Designing a minibinder against MAD2L1-binding protein

We start with a largely helical minibinder of 81 residues, modelled against MAD2L1-binding protein from the sea urchin group Euechinoidea. The structures and binding effects we discuss all come from computation; none has been measured.

Target sequence: MATKGDTGSTCNISLNGFVTQTIKSRIVTEILKYLLYHREQIPLPFDQLYFQYERPEVQSNDNKHTLFKKRMTQLLKESQDLFVNIDSLFQDTDVSHIIVLLGSTVISPKEVYHIRFLNNEQTAQTLSVKHCVRSVARSLITSSPLGDSPLPPLTNMVITAHAPRSCNPTWFKPKANFKVPKMGRHCNIDISCGMMHSRVSSEEHIWMQTPSGIKGLKDTVSPKAASDLWCS

Starting binder: PDLLAFLLSPEMRERLIGPSPYLRALLEGDDDDDDDFVFDYDSLSPEERAAFVRLFRRSLRYYLGEDDGVREAYREFLRRQ

Folding the sequences together gives this model.
Amino acid sequence: MATKGDTGSTCNISLNGFVTQTIKSRIVTEILKYLLYHREQIPLPFDQLYFQYERPEVQSNDNKHTLFKKRMTQLLKESQDLFVNIDSLFQDTDVSHIIVLLGSTVISPKEVYHIRFLNNEQTAQTLSVKHCVRSVARSLITSSPLGDSPLPPLTNMVITAHAPRSCNPTWFKPKANFKVPKMGRHCNIDISCGMMHSRVSSEEHIWMQTPSGIKGLKDTVSPKAASDLWCS
Amino acid sequence: PDLLAFLLSPEMRERLIGPSPYLRALLEGDDDDDDDFVFDYDSLSPEERAAFVRLFRRSLRYYLGEDDGVREAYREFLRRQ
Repeated sequence: MATKGDTGSTCNISLNGFVTQTIKSRIVTEILKYLLYHREQIPLPFDQLYFQYERPEVQSNDNKHTLFKKRMTQLLKESQDLFVNIDSLFQDTDVSHIIVLLGSTVISPKEVYHIRFLNNEQTAQTLSVKHCVRSVARSLITSSPLGDSPLPPLTNMVITAHAPRSCNPTWFKPKANFKVPKMGRHCNIDISCGMMHSRVSSEEHIWMQTPSGIKGLKDTVSPKAASDLWCS
Repeated sequence: PDLLAFLLSPEMRERLIGPSPYLRALLEGDDDDDDDFVFDYDSLSPEERAAFVRLFRRSLRYYLGEDDGVREAYREFLRRQ
């Protein structure tokens, strides 16, 4: 049963300039990397994990370690597929709303993150990818919008996107019956920026969903020797 | 123990910060220059310092279990305390 104790928070991030569709998709994928780590679905930040487990020199014959590495490799592959397809979606259309669902089911999630890009008409300059990622990352890390309560391991991350019907997605699957869940803890991540191409379409938007969820990893890798040194 | 000082040591910077654009973005400030990494933790606000420690306590635990170099460096750090 979802609790109603700590509901609804908003992280407002102001970018003082214009962002491209490429920057928007990059911001979304960096938020997903943040969520994977901060909600304890992976044991290291995504890029550190990717760097460490794409190096073939690290070998282990332990069956438990081998299974964990296998699941790790699958998560990294599925995440990269997701990031590529988010980039393709933003290149093809003006996505109005991204929802990240963390939990056991899409119908009753534990946490719901809403990502929106809001037009700020008073912007004057074009921004770099690096600056935008920095601003978003610093804001999310310092605000910690849904607090410190971890999610259980093996939680699924599912993404839905609200975009014009004409986009004809191939990888994302249309979900005509999707309704934004009311259960769970909700966080709005609102990014105010200038948009080089304003939203001019009045076309009806549909919801579409990732074909599968990304399942978090069980955090059982810490050996007993580390516990003797750990000070928390 | 000054966990922030350990997390920002040369050994940990390479492991935690080096490959991650996300962490470089947190720690490098507004400099849009090239990939020259100049870490200046003195420029972090108290809130940013607390967030950095909170963020990386779990990563440190992971590395203590998986990386002999980090484990030895942490033993040496604790011995100096």

The binder's helix 4 runs across the target's Y37, its E40 to P45 loop and W230. Helix 3 rests against target Y34, R134 and I141, helix 2 offers its backbone to Q48, and helix 5 covers L229. Each candidate mutates the incumbent, our best design so far, and is compared with it.

1. We change L to N at position 16, F to L at 56 and S to I at 59, and predicted affinity decreases. In helix 2, position 16 trades its backbone hydrogen bond to target Q48 for contact with F51. In helix 4, L56 lets go of target P45, while I59 reaches it but gives up serine's hydrogen bonds to Y37. Any of these losses could matter.

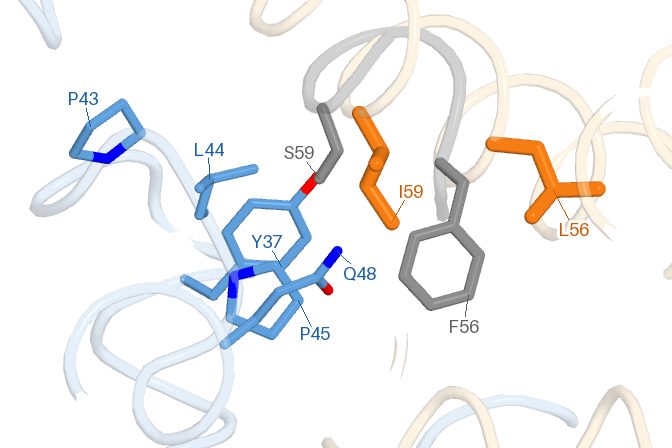
Binder mutations S59I and F56L beside target Y37, P45 and Q48, with old side chains gray, new ones orange and target residues blue. In every panel, a dashed line is a polar contact in that particular model; the discussion ignores those that don't recur across predictions.

2. For P to K at position 19, A to G at 25 and E to S at 28, the predicted call is no difference. The binder's loop proline lay against target Q48 and F51, and lysine finds no lasting partner. G25 only grazes target R134, and S28 loses a faint touch on K130. These contacts seem dispensable here, and the starting design stays.

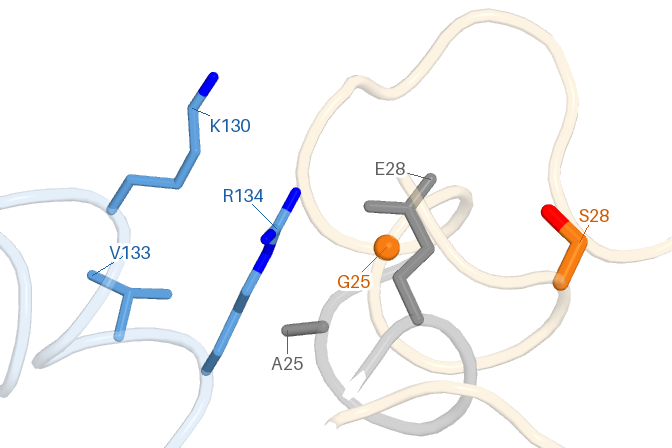
A25G and E28S near target K130, V133 and R134.

3. If we make R to N at position 15 and L to N at 16, binding is likely to be poorer. Both helix 2 residues lose their backbone hydrogen bonds to target Q48, and the binder shifts. Since those bonds use the main chain, the original side chains may help by positioning the helix.

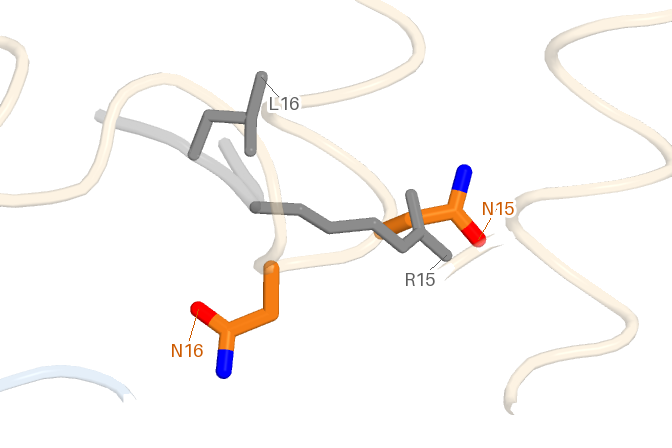
R15N and L16N, with the old binder laid onto the new pose and no target residue near enough to draw.

4. With D to N at position 32, predicted affinity matches the incumbent's. This loop aspartate has no steady partner, and asparagine merely brushes target K130, so the charge appears to matter little.

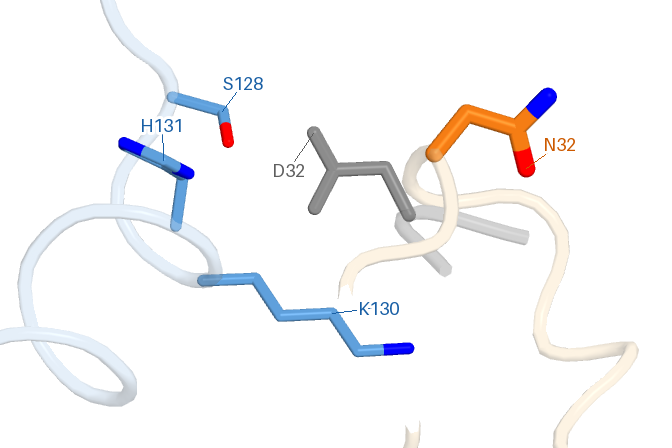
D32N near target S128, K130 and H131.

5. For P to V at position 19, R to K at 58 and R to D at 71, the prediction is worse. Binder R58 forms a salt bridge with target E40 and hydrogen bonds to the Y37 and I42 backbone. Lysine swaps I42 for H38 and loses the bridge. V19 exchanges proline's packing for a backbone bond to target Q48, D71 leaves L229, and the pose moves. Arginine's broad, multiply bonding tip is plausibly missed, though we cannot separate the mutations.

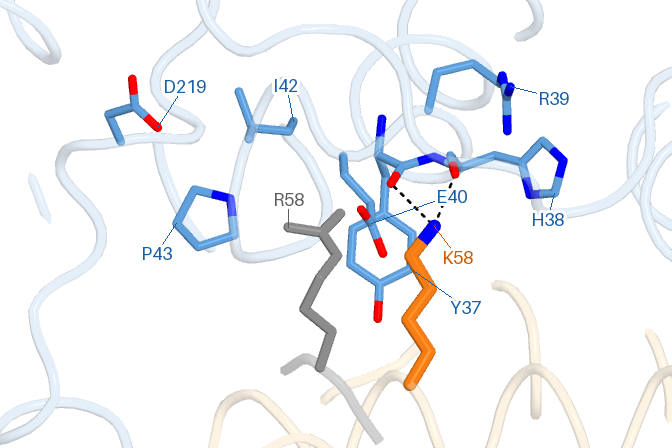
R58K beside target Y37, H38, E40 and I42.

6. If P becomes Q at position 21 and L becomes F at 64, we expect weaker binding. Q21, in helix 3, only skims the target. Binder L64 nestled against target A226 and W230; phenylalanine meets L229 instead, and binder R57 also loses W230. The ring may be too bulky here.

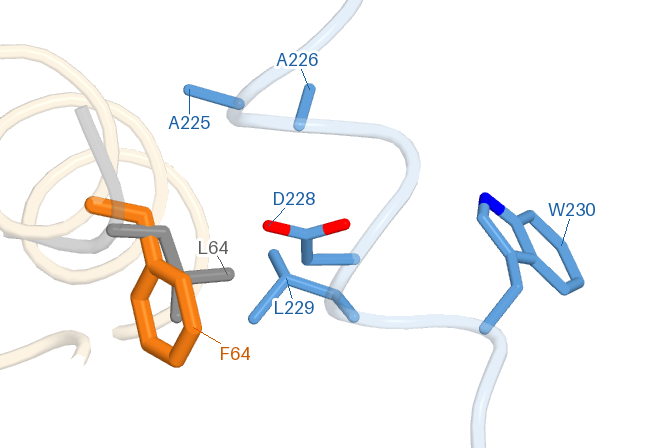
L64F beside target A226, L229 and W230.

7. With Y to F at position 22, predicted affinity increases. This helix 3 ring keeps target Y34 and I141 and adds E30, V136 and A137. Only a hydroxyl is removed, so we infer that the ring settles better into this mostly nonpolar patch without a polar tip. This candidate becomes the incumbent.

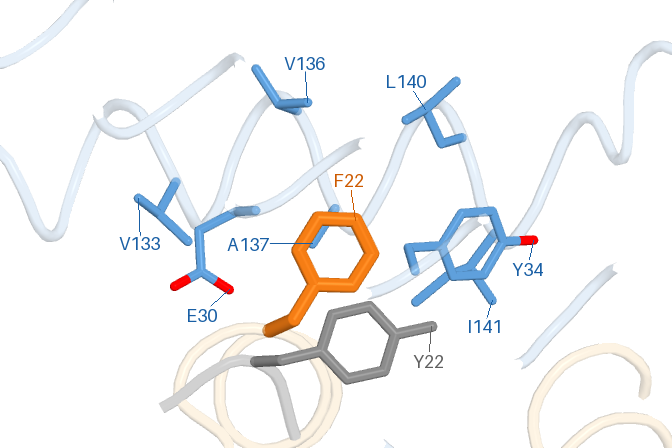
Y22F among target E30, Y34, V136, A137 and I141.

8. For R to Y at position 71, the computed call is a tie. In helix 5, arginine has no steady contact, whereas tyrosine lies against target A226 and L229 and hydrogen-bonds to D228. Binder L26 and L64 lose packing, perhaps offsetting that. The incumbent stays.

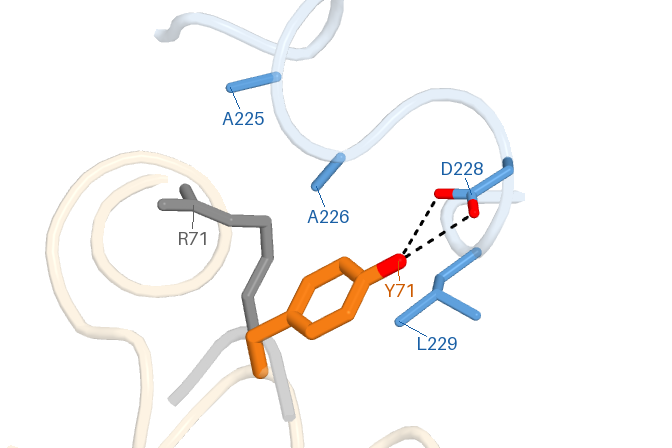
R71Y beside target A226, D228 and L229.

9. If we make F to Y at position 22 and S to Q at 59, binding is likely to be poorer. With its hydroxyl back, the ring loses target E30 and V136. Q59 keeps the backbone bond to target Y37, drops serine's other bond to it, and reaches L44 and P45. Candidate 7 makes the tyrosine our likelier suspect.

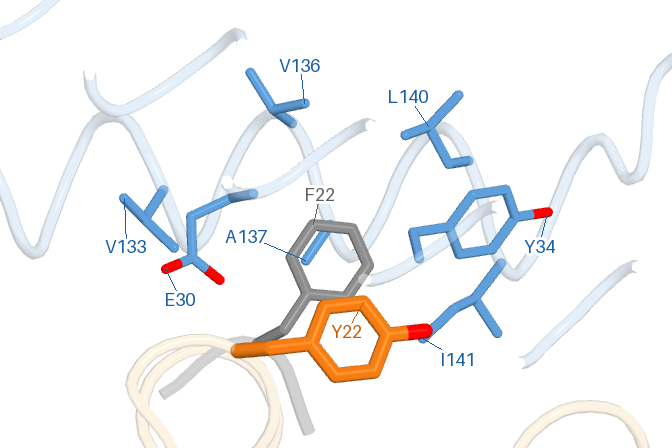
F22Y among target Y34, V136, A137 and I141.

10. With E to H at position 14, Y to L at 62 and L to F at 64, predicted affinity falls sharply. Position 14 hardly touches target Q48 either way. Binder Y62 sat on target P43 and L44 and hydrogen-bonded to Y53; leucine holds none of them. F64 loses target L229, and the pose shifts. Disengaging both helix 4 positions probably loosens that end of the interface.

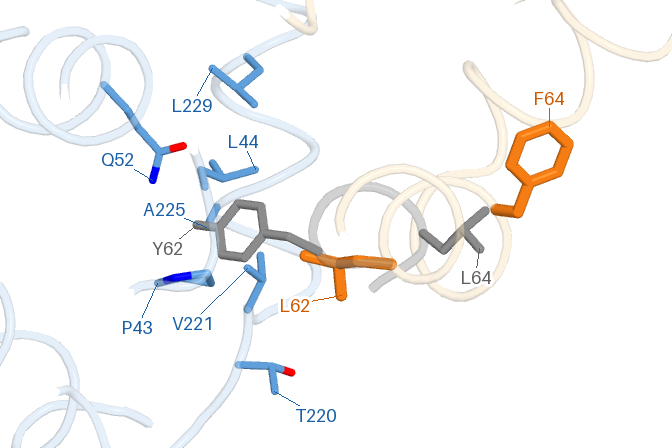
Y62L and L64F near target P43, L44 and L229.

11. For L to M at position 55, S to Q at 59 and Y to K at 74, the predicted call is worse. M55 keeps target Y37 but loses I141, and Q59 trades its Y37 bonds for L44, P45 and Q48. In helix 5, K74 gains a salt bridge with target D228 but uncovers L229. The new polar contacts may not repay the lost hydrophobic ones.

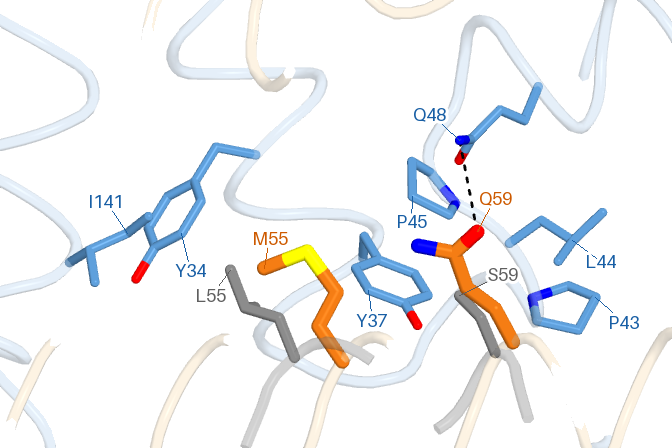
S59Q and L55M near target Y37, L44, P45, Q48 and I141.

12. If Y becomes H at position 62, binding should be comparable. Histidine still rests on target P43 and L44, without the hydrogen bond to Y53. Together with candidate 10, this suggests that a flat ring matters more than that bond. We keep the tyrosine.

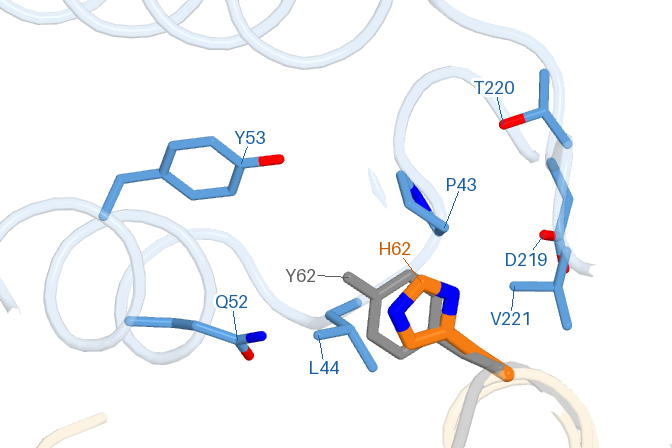
Y62H beside target P43, L44 and Y53.

13. With F to Y at position 22, L to M at 55 and G to D at 65, predicted affinity decreases. Y22 loses target E30, Y34 and V136, while M55 keeps leucine's contacts and D65, in helix 4, remains marginal. Again, suspicion falls on the hydroxyl.

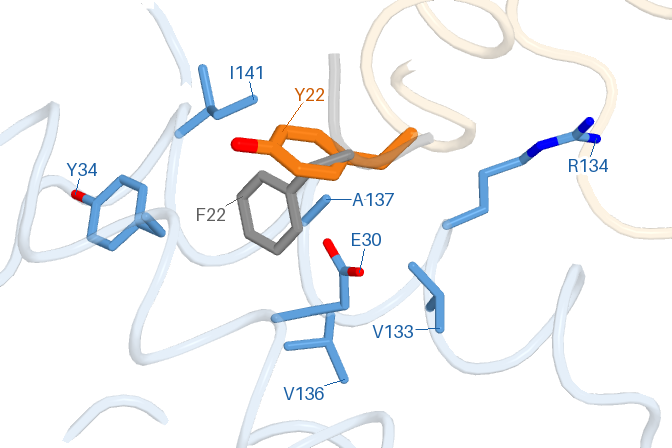
F22Y near target E30, Y34, V136 and I141.

14. For L to E at position 3 and S to E at 59, the prediction is worse. E3, in helix 1, leans more firmly on target W230. E59 keeps the backbone bond to target Y37, loses the other, and reaches L44, P45 and Q48. These contacts don't explain the decline, though charge against nonpolar surfaces could be costly.

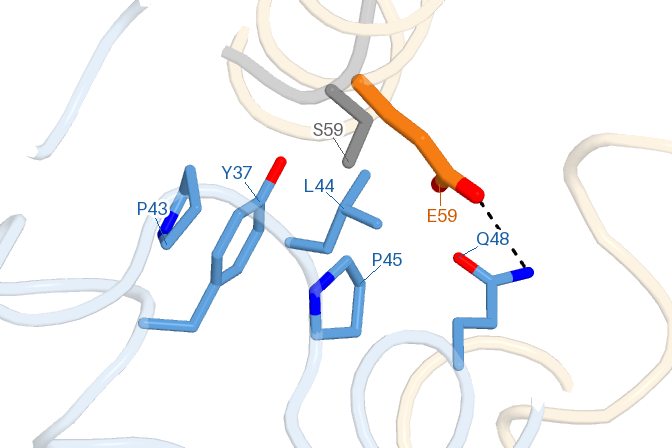
S59E beside target Y37, L44, P45 and Q48.

15. If we make S to Q at position 59 and R to Y at 71, binding is likely to be better. Q59 replaces serine's hydrogen bonds to target Y37 with packing across Y37, L44 and P45 and a hydrogen bond to Q48. Y71 now covers target L229. Since Y71 alone made no difference, the long, neutral glutamine appears to help, at least in this company; it did not rescue candidates 9 or 11. Both mutations enter the incumbent.

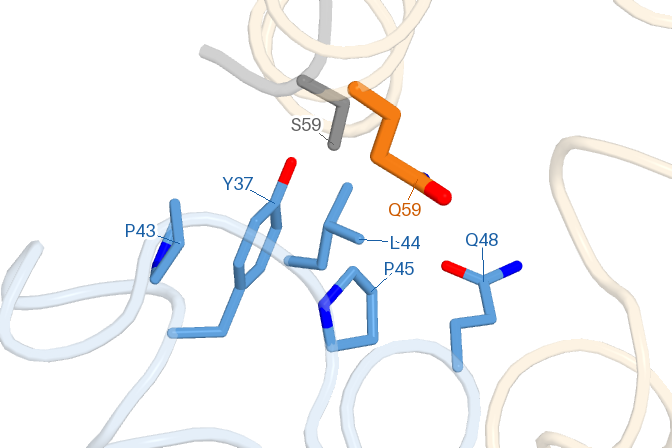
S59Q beside target Y37, L44, P45 and Q48.

16. With I to V at position 17, G to A at 29 and D to Y at 33, predicted affinity increases. V17 and A29 keep their backbone bonds to target Q48 and K130, respectively. In the loop, Y33 settles onto target S128, which aspartate scarcely reached. Binder E28 regains a salt bridge with K130, and Q59 its backbone bond to Y37. The loop may be better seated, but no single mutation can take the credit. We carry all three forward.

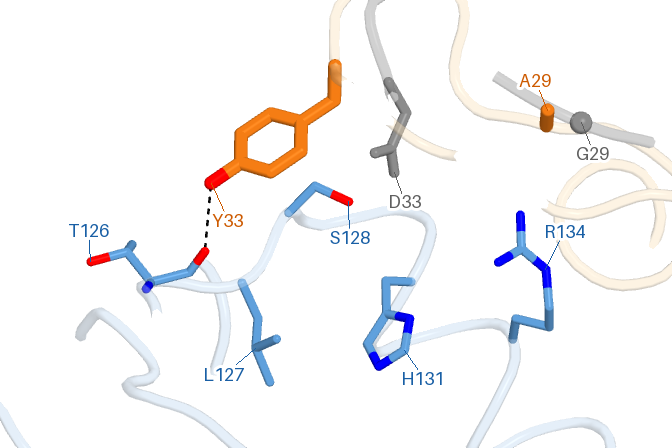
G29A and D33Y near target S128, H131 and R134.

Candidate 16 is our best design, predicted to bind far better than the start, with a confidently modelled interface. It carries V17, F22, A29, Y33, Q59 and Y71.

Final binder: PDLLAFLLSPEMRERLVGPSPFLRALLEADDDYDDDFVFDYDSLSPEERAAFVRLFRRQLRYYLGEDDGVYEAYREFLRRQ

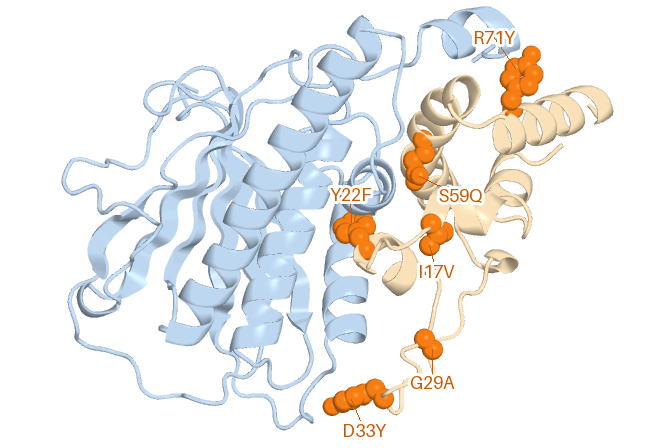
The final complex, with the target pale blue, the binder pale orange and side chains that differ from the start as orange spheres.

So what does this target want? Most clearly, the predictions favor phenylalanine over tyrosine at binder position 22, against target Y34, A137 and I141. Along helix 4, they favor a ring at 62 over target P43 and L44, and glutamine at 59 when paired with Y71. On evidence from combined mutations, they also favor keeping arginine at 58 for target E40, leucine at 55 and 64, and tyrosine at 74 over target L229 and W230. Around this core, the binder's helix 2 backbone meets target Q48, and its acidic residues meet K130, R134 and R138.

The predictions lean against asparagine at binder position 16, isoleucine or glutamate at 59, leucine at 62 and phenylalanine at 64, although each was tried only alongside other mutations. Extra contacts alone do not guarantee better predicted binding.